# Shaping a minibinder for a Micrococcaceae ATP-binding protein

The target is an ATP-binding protein from Micrococcaceae.

Target sequence: MKSDARCRIEVVVSDGRELNGLLDKAVDTLLATALERKKNGILVTRHDGSRYTVELSDEVPYGLTHERSI

Starting binder sequence: DPNFPPTSQPVIIDGEPYAYRFEKDKNGNPILILIDADGNEFPYDGGESPEAFIEALEIVLEALEAEEEESAFMRGNRKFIRALLKEVRRQ

All structures and outcomes here are computed predictions, with no measurements behind them.

## The binder's second helix

Which way does affinity shift with tyrosine in place of the binder's Phe4, phenylalanine in place of Asn77 and isoleucine in place of Lys79? Phe4 sits in a loop and the others in the second helix, but the starting design has no reliable pose to show what they touch.

Downward; affinity likely drops. The variant cannot be placed reliably either, so contacts offer no explanation. The start remains the working design, which changes only when a step improves on it.

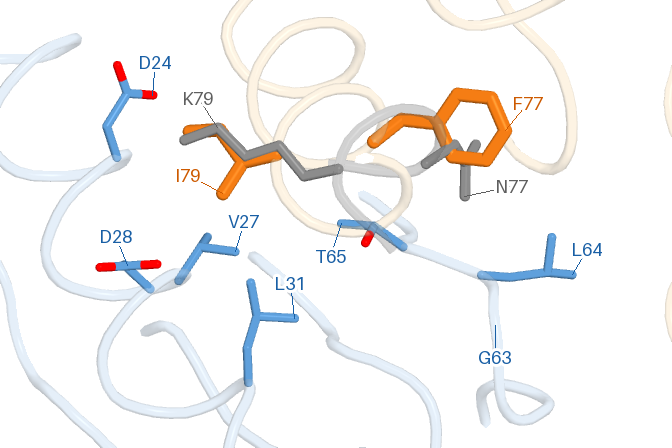
Isoleucine for binder Lys79 and phenylalanine for Asn77, with target Asp24, Asp28 and Thr65; old side chains are gray, new ones orange and target residues blue. Throughout, dashed lines are the polar contacts of just the one model drawn; the text counts only contacts that most of the models share.

Does valine in place of Ala72, a helix residue with no assignable contacts, make the binder less effective?

No, it is predicted to be far more effective, and Val72 joins the working design. A credible pose emerges, with the valine against target Leu23, Val44 and Glu67. Its branched side chain probably fills a largely hydrophobic patch that alanine leaves open.

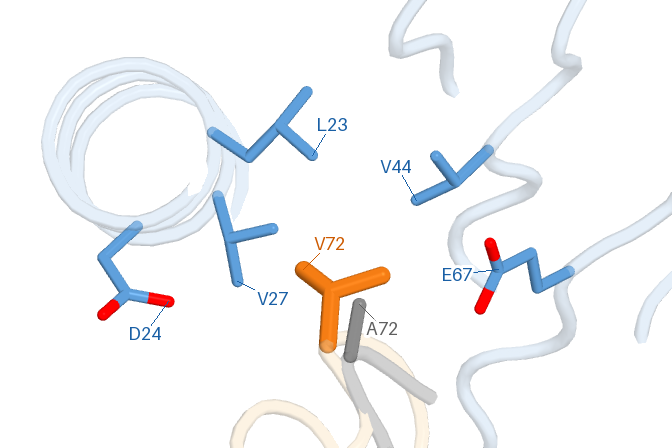
Valine for binder Ala72, with target Leu23, Val44 and Glu67.

Is it good or bad for binding to put tyrosine in place of binder Phe73, tyrosine in place of Arg75 and glutamine in place of Asn77? Phe73 lies against target Thr65, His66 and Glu67. Arg75 hydrogen-bonds to target Asn20 and forms a salt bridge with Asp24, while Asn77 bonds to the backbone of target Thr65.

Bad, by prediction. Tyr73 and Gln77 both make hydrogen bonds to the target's strand, but Tyr75 only grazes target Asn20. Losing arginine's polar contacts may outweigh the gains, though no substitution is tested alone.

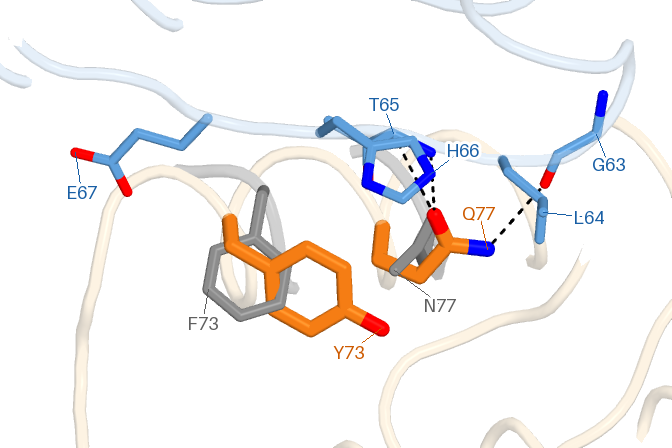
Glutamine for binder Asn77 and tyrosine for Phe73, with target Gly63 through Glu67.

## Around the target's Tyr62 and Leu64

With valine in place of Gln9, a first-strand binder residue that brushes target Leu64, does the variant retain, exceed or fall short of the working design's binding?

It is predicted to fall far short. Val9 has no lasting target contact, binder Pro5 leaves target His66, and binder Val72 leaves target Glu67. Glutamine's faint contact hardly explains so large a drop, which may be indirect.

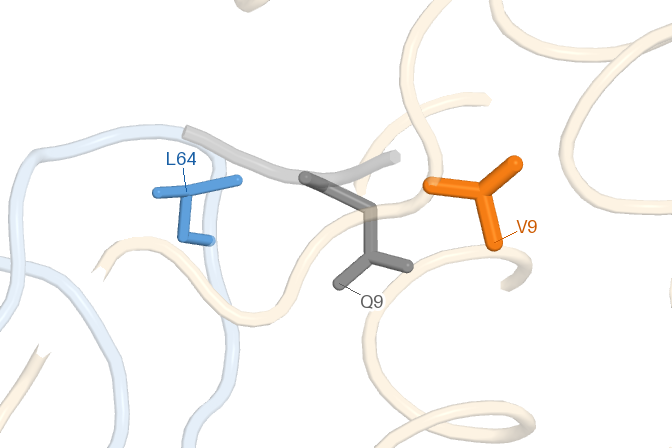
Valine for binder Gln9, with target Leu64.

Is it neutral to put valine in place of binder Pro5, aspartate in place of Ser8 and tyrosine in place of Asn77? In the loop, Pro5 rests on target Glu59 and His66 and Ser8 skims target Leu64; Asn77 bonds to the target's backbone.

No, it is predicted to be highly detrimental, and no dependable pose remains. Tyrosine may be too bulky for asparagine's site, but the loop substitutions could also be responsible.

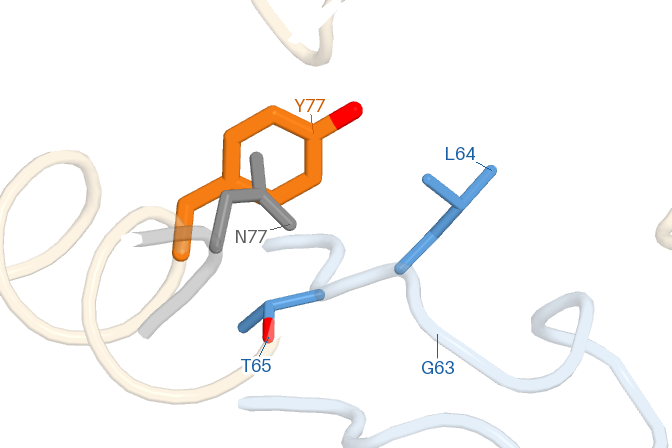
Tyrosine for binder Asn77, with target Gly63, Leu64 and Thr65.

Is binding tighter or looser with asparagine in place of binder Phe22, serine in place of Ala83 and glycine in place of Leu84? Phe22, on the second strand, covers target Tyr62 and Gly63. From the helix, Leu84 presses on target Leu35, which Ala83 just reaches.

Far looser, as modelled, and the pose becomes uncertain. The step plausibly removes too much hydrophobic surface, and glycine may also destabilize the helix.

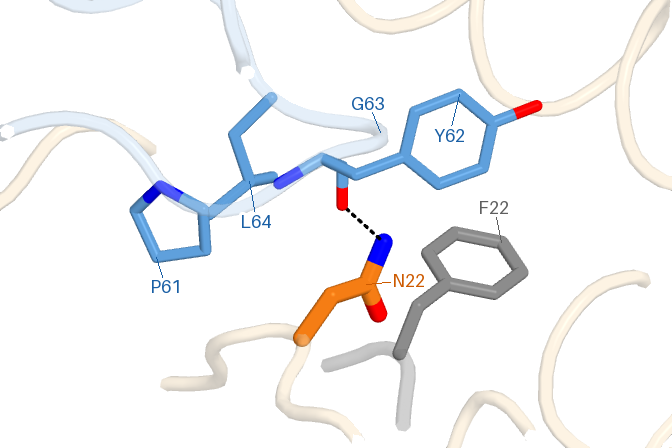
Asparagine for binder Phe22, with target Pro61 through Leu64.

Which way does affinity move with histidine in place of binder Asn77, the hydrogen-bond partner of target Thr65's backbone?

Downward; affinity likely drops steeply. His77 leans on target Leu64 and Thr65 without that bond, and binder Val72 loses target Val44 and Glu67. The ring apparently cannot reproduce the small amide's geometry.

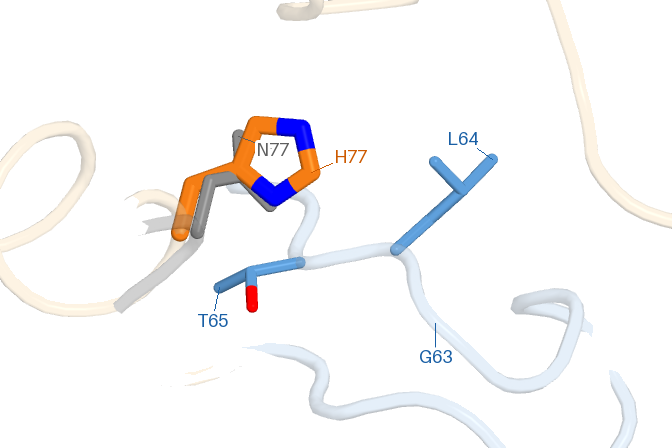
Histidine for binder Asn77, with target Gly63, Leu64 and Thr65.

Does valine in place of Phe80 make the binder less effective? This helix residue spans target Leu31, Leu35, Tyr62 and Gly63.

Yes, predicted binding is far weaker. Val80 keeps target Leu31 and Gly63 but loses Leu35 and Tyr62, probably because it is too short to fill the space between the target's helix and loop.

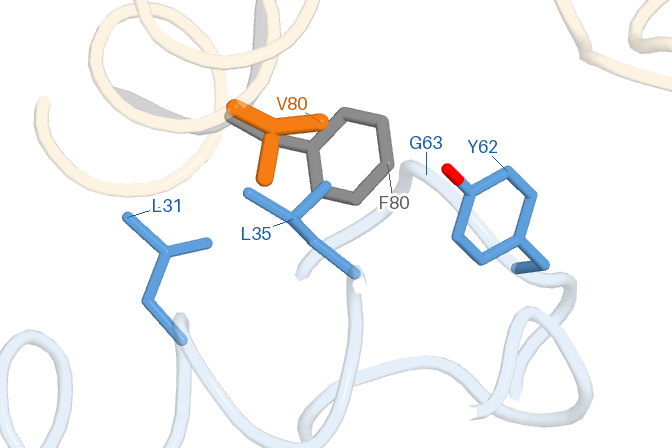
Valine for binder Phe80, with target Leu31, Leu35, Tyr62 and Gly63.

Is alanine in place of binder Ser8, which lightly touches target Leu64, good or bad for binding?

Neither, by prediction, so serine stays. Ala8 makes the same glancing contact, suggesting that the hydroxyl adds little. Binder Pro5 loses target His66 at no evident cost.

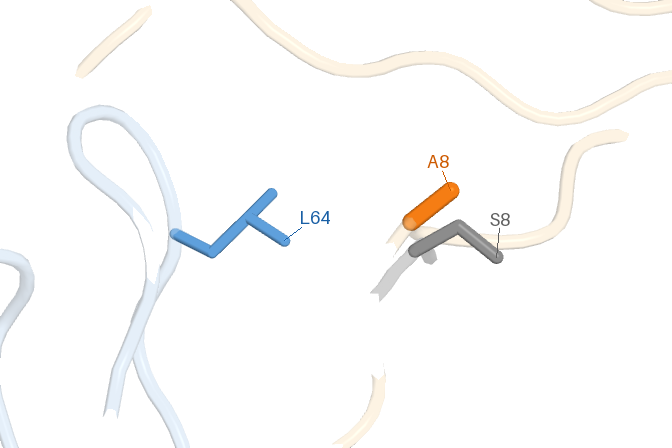
Alanine for binder Ser8, with target Leu64.

Does a variant with leucine in place of binder Pro6 match, exceed or fall short of the working design? This loop proline sits against target His66 and makes a backbone hydrogen bond to it.

Its expected binding falls short. Leu6 gives up both contacts and merely brushes target Pro61 and Leu64. Proline's rigidity may hold the loop in a useful shape.

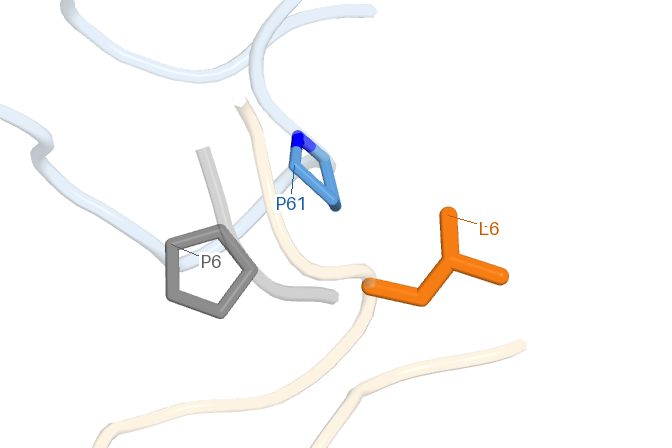
Leucine for binder Pro6, with target Pro61 and the old binder laid onto the new pose.

Is asparagine in place of binder Phe22 neutral on its own? The ring lies over target Tyr62 and Gly63.

No, it is computed to be strongly detrimental. Asn22 keeps target Tyr62 but loses Gly63; binder Val72 also leaves target Glu67, and binder Lys79 stops packing against target Asp24 and Asp28. The aromatic ring seems to help seat the whole binder.

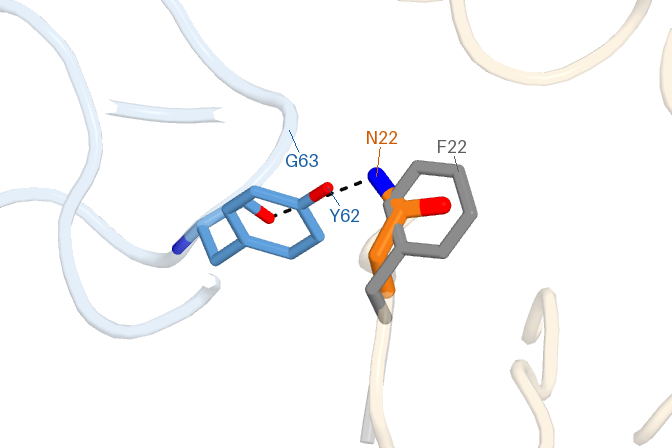
Asparagine for binder Phe22, with target Tyr62 and Gly63.

## Near the target's His66, Lys38 and Pro61

Is the binder tighter or looser with alanine in place of its Phe73, which contacts target Thr65, His66 and Glu67?

Tighter, as predicted, and Ala73 enters the working design. It touches only target His66, so the contacts do not explain the gain. A small side chain may let the helix settle more comfortably against the target's strand.

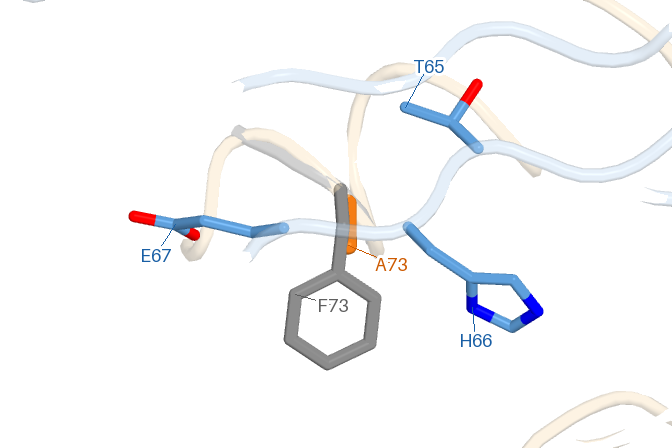
Alanine for binder Phe73, with target Thr65, His66 and Glu67.

Where does affinity go with leucine in place of binder Lys24, glutamate in place of Gly28 and leucine in place of Ile81? Lys24, on the second strand, hydrogen-bonds to the backbone of target Lys38. Gly28, on the third strand, and Ile81, in the helix, have no persistent target contact.

Upward; affinity likely rises, and all three are carried forward. Leu24 nestles against target Lys38 and Tyr62, Glu28 makes a backbone hydrogen bond to that lysine, and Leu81 has no regular partner. Added packing and less positive charge near target Lys38 may both help, though the credit cannot be divided.

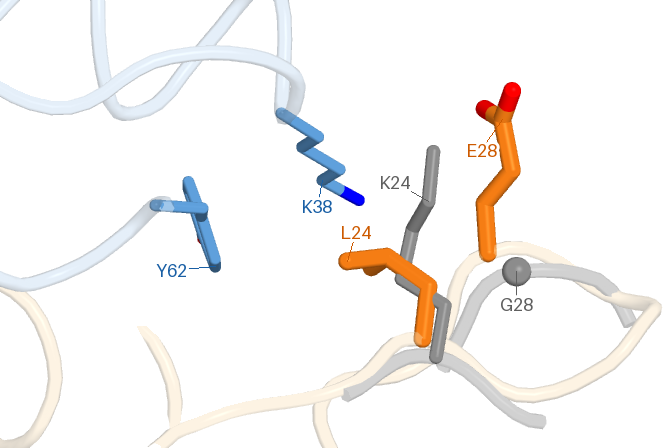
Leucine for binder Lys24 and glutamate for Gly28, with target Lys38 and Tyr62.

Is the binder less effective with asparagine in place of its Pro5, leucine in place of Pro6 and glutamine in place of Leu24? Both prolines touch target His66, Pro5 also meets target Glu59, and Leu24 rests on target Lys38 and Tyr62.

Yes, it is predicted to be less effective. Asn5 only grazes target His66, Leu6 loses steady contact, and Gln24 trades packing for a bond to the backbone of target Lys38, while binder Glu28 loses its own bond. A floppier loop and reduced hydrophobic contact could each contribute.

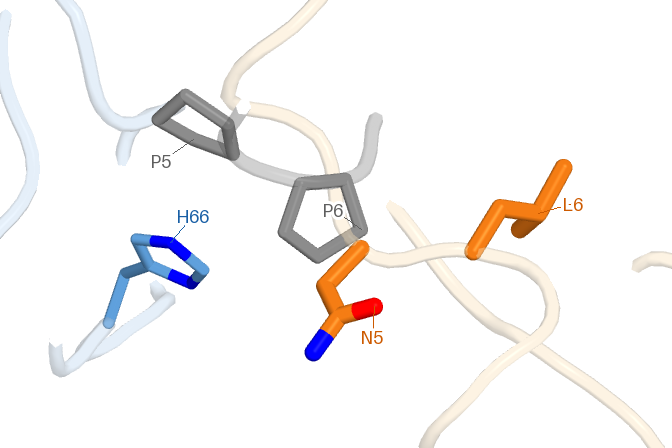
Asparagine for binder Pro5 and leucine for Pro6, with target His66 and the old binder laid onto the new pose.

Is serine in place of binder Thr7, a loop residue skimming target Pro61 and Leu64, good or bad?

Neither; modelled binding is about the same, and threonine stays. Ser7 keeps both light contacts, so the methyl group seems dispensable, although binder Pro6 loses target His66 and binder Leu24 loses target Tyr62.

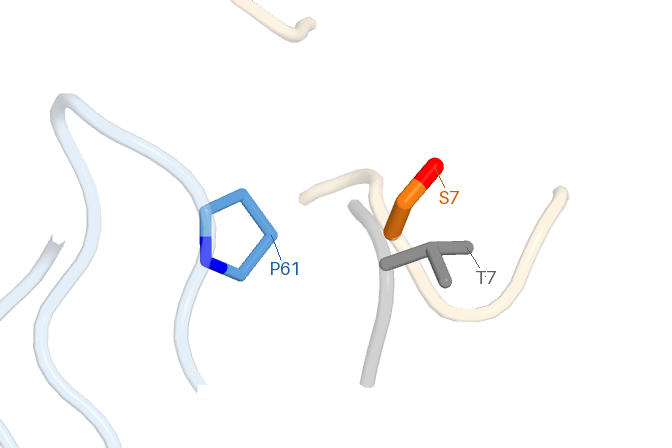
Serine for binder Thr7, with target Pro61.

Does binding hold, rise or fall with asparagine in place of binder Thr7, valine in place of Leu24 and isoleucine in place of Phe42? Thr7 brushes target Pro61 and Leu64, Leu24 contacts target Lys38 and Tyr62, and Phe42, on the fourth strand, has no stable target contact.

It is expected roughly to hold, and the working design is unchanged. Each new residue mirrors its predecessor's contacts, suggesting that valine can serve at position 24. Binder Pro5 and Pro6 lose their packing, perhaps offset by binder Gln9 settling on target Leu64 and binder Glu28 on target Lys38.

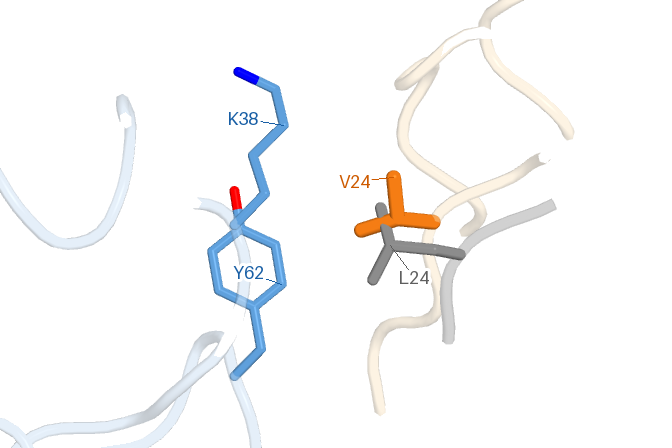
Valine for binder Leu24, with target Lys38 and Tyr62.

## The whole interface

The best design carries Leu24, Glu28, Val72, Ala73 and Leu81. It has a confidently modelled interface and is predicted to bind far better than the start.

Its sequence: DPNFPPTSQPVIIDGEPYAYRFELDKNENPILILIDADGNEFPYDGGESPEAFIEALEIVLEALEAEEEESVAMRGNRKFLRALLKEVRRQ

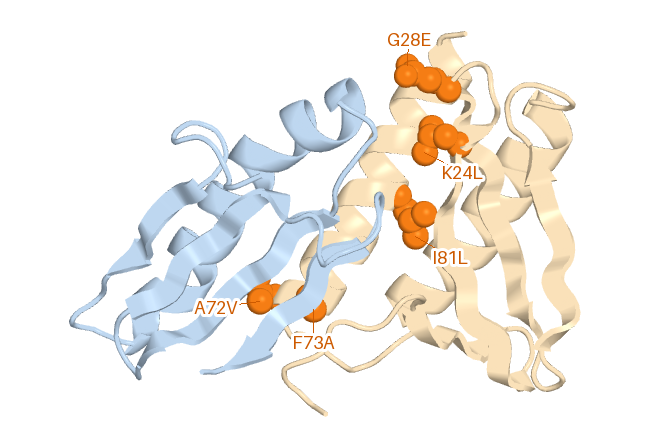
The final complex, with the target pale blue, the binder pale orange and side chains that differ from the start as orange spheres.

What does this target want from a binder? The predictions favor hydrophobic anchors: valine at 72 against target Leu23 and Val44, phenylalanine at 80 between target Leu31, Leu35 and Tyr62, and phenylalanine at 22 over target Tyr62 and Gly63. They also favor asparagine at 77 for the target's Thr65 backbone, alanine at 73, proline at 6 and glutamine at 9. With support only from combined substitutions, they lean toward arginine at 75 facing target Asp24, and an aliphatic residue at 24 with glutamate at 28 beside target Lys38.

Binder positions 7 and 8 appear tolerant of conservative substitutions. The predictions argue against shrinking the aromatic anchors, putting a ring at 77, or assuming that a residue with little target contact is free to change.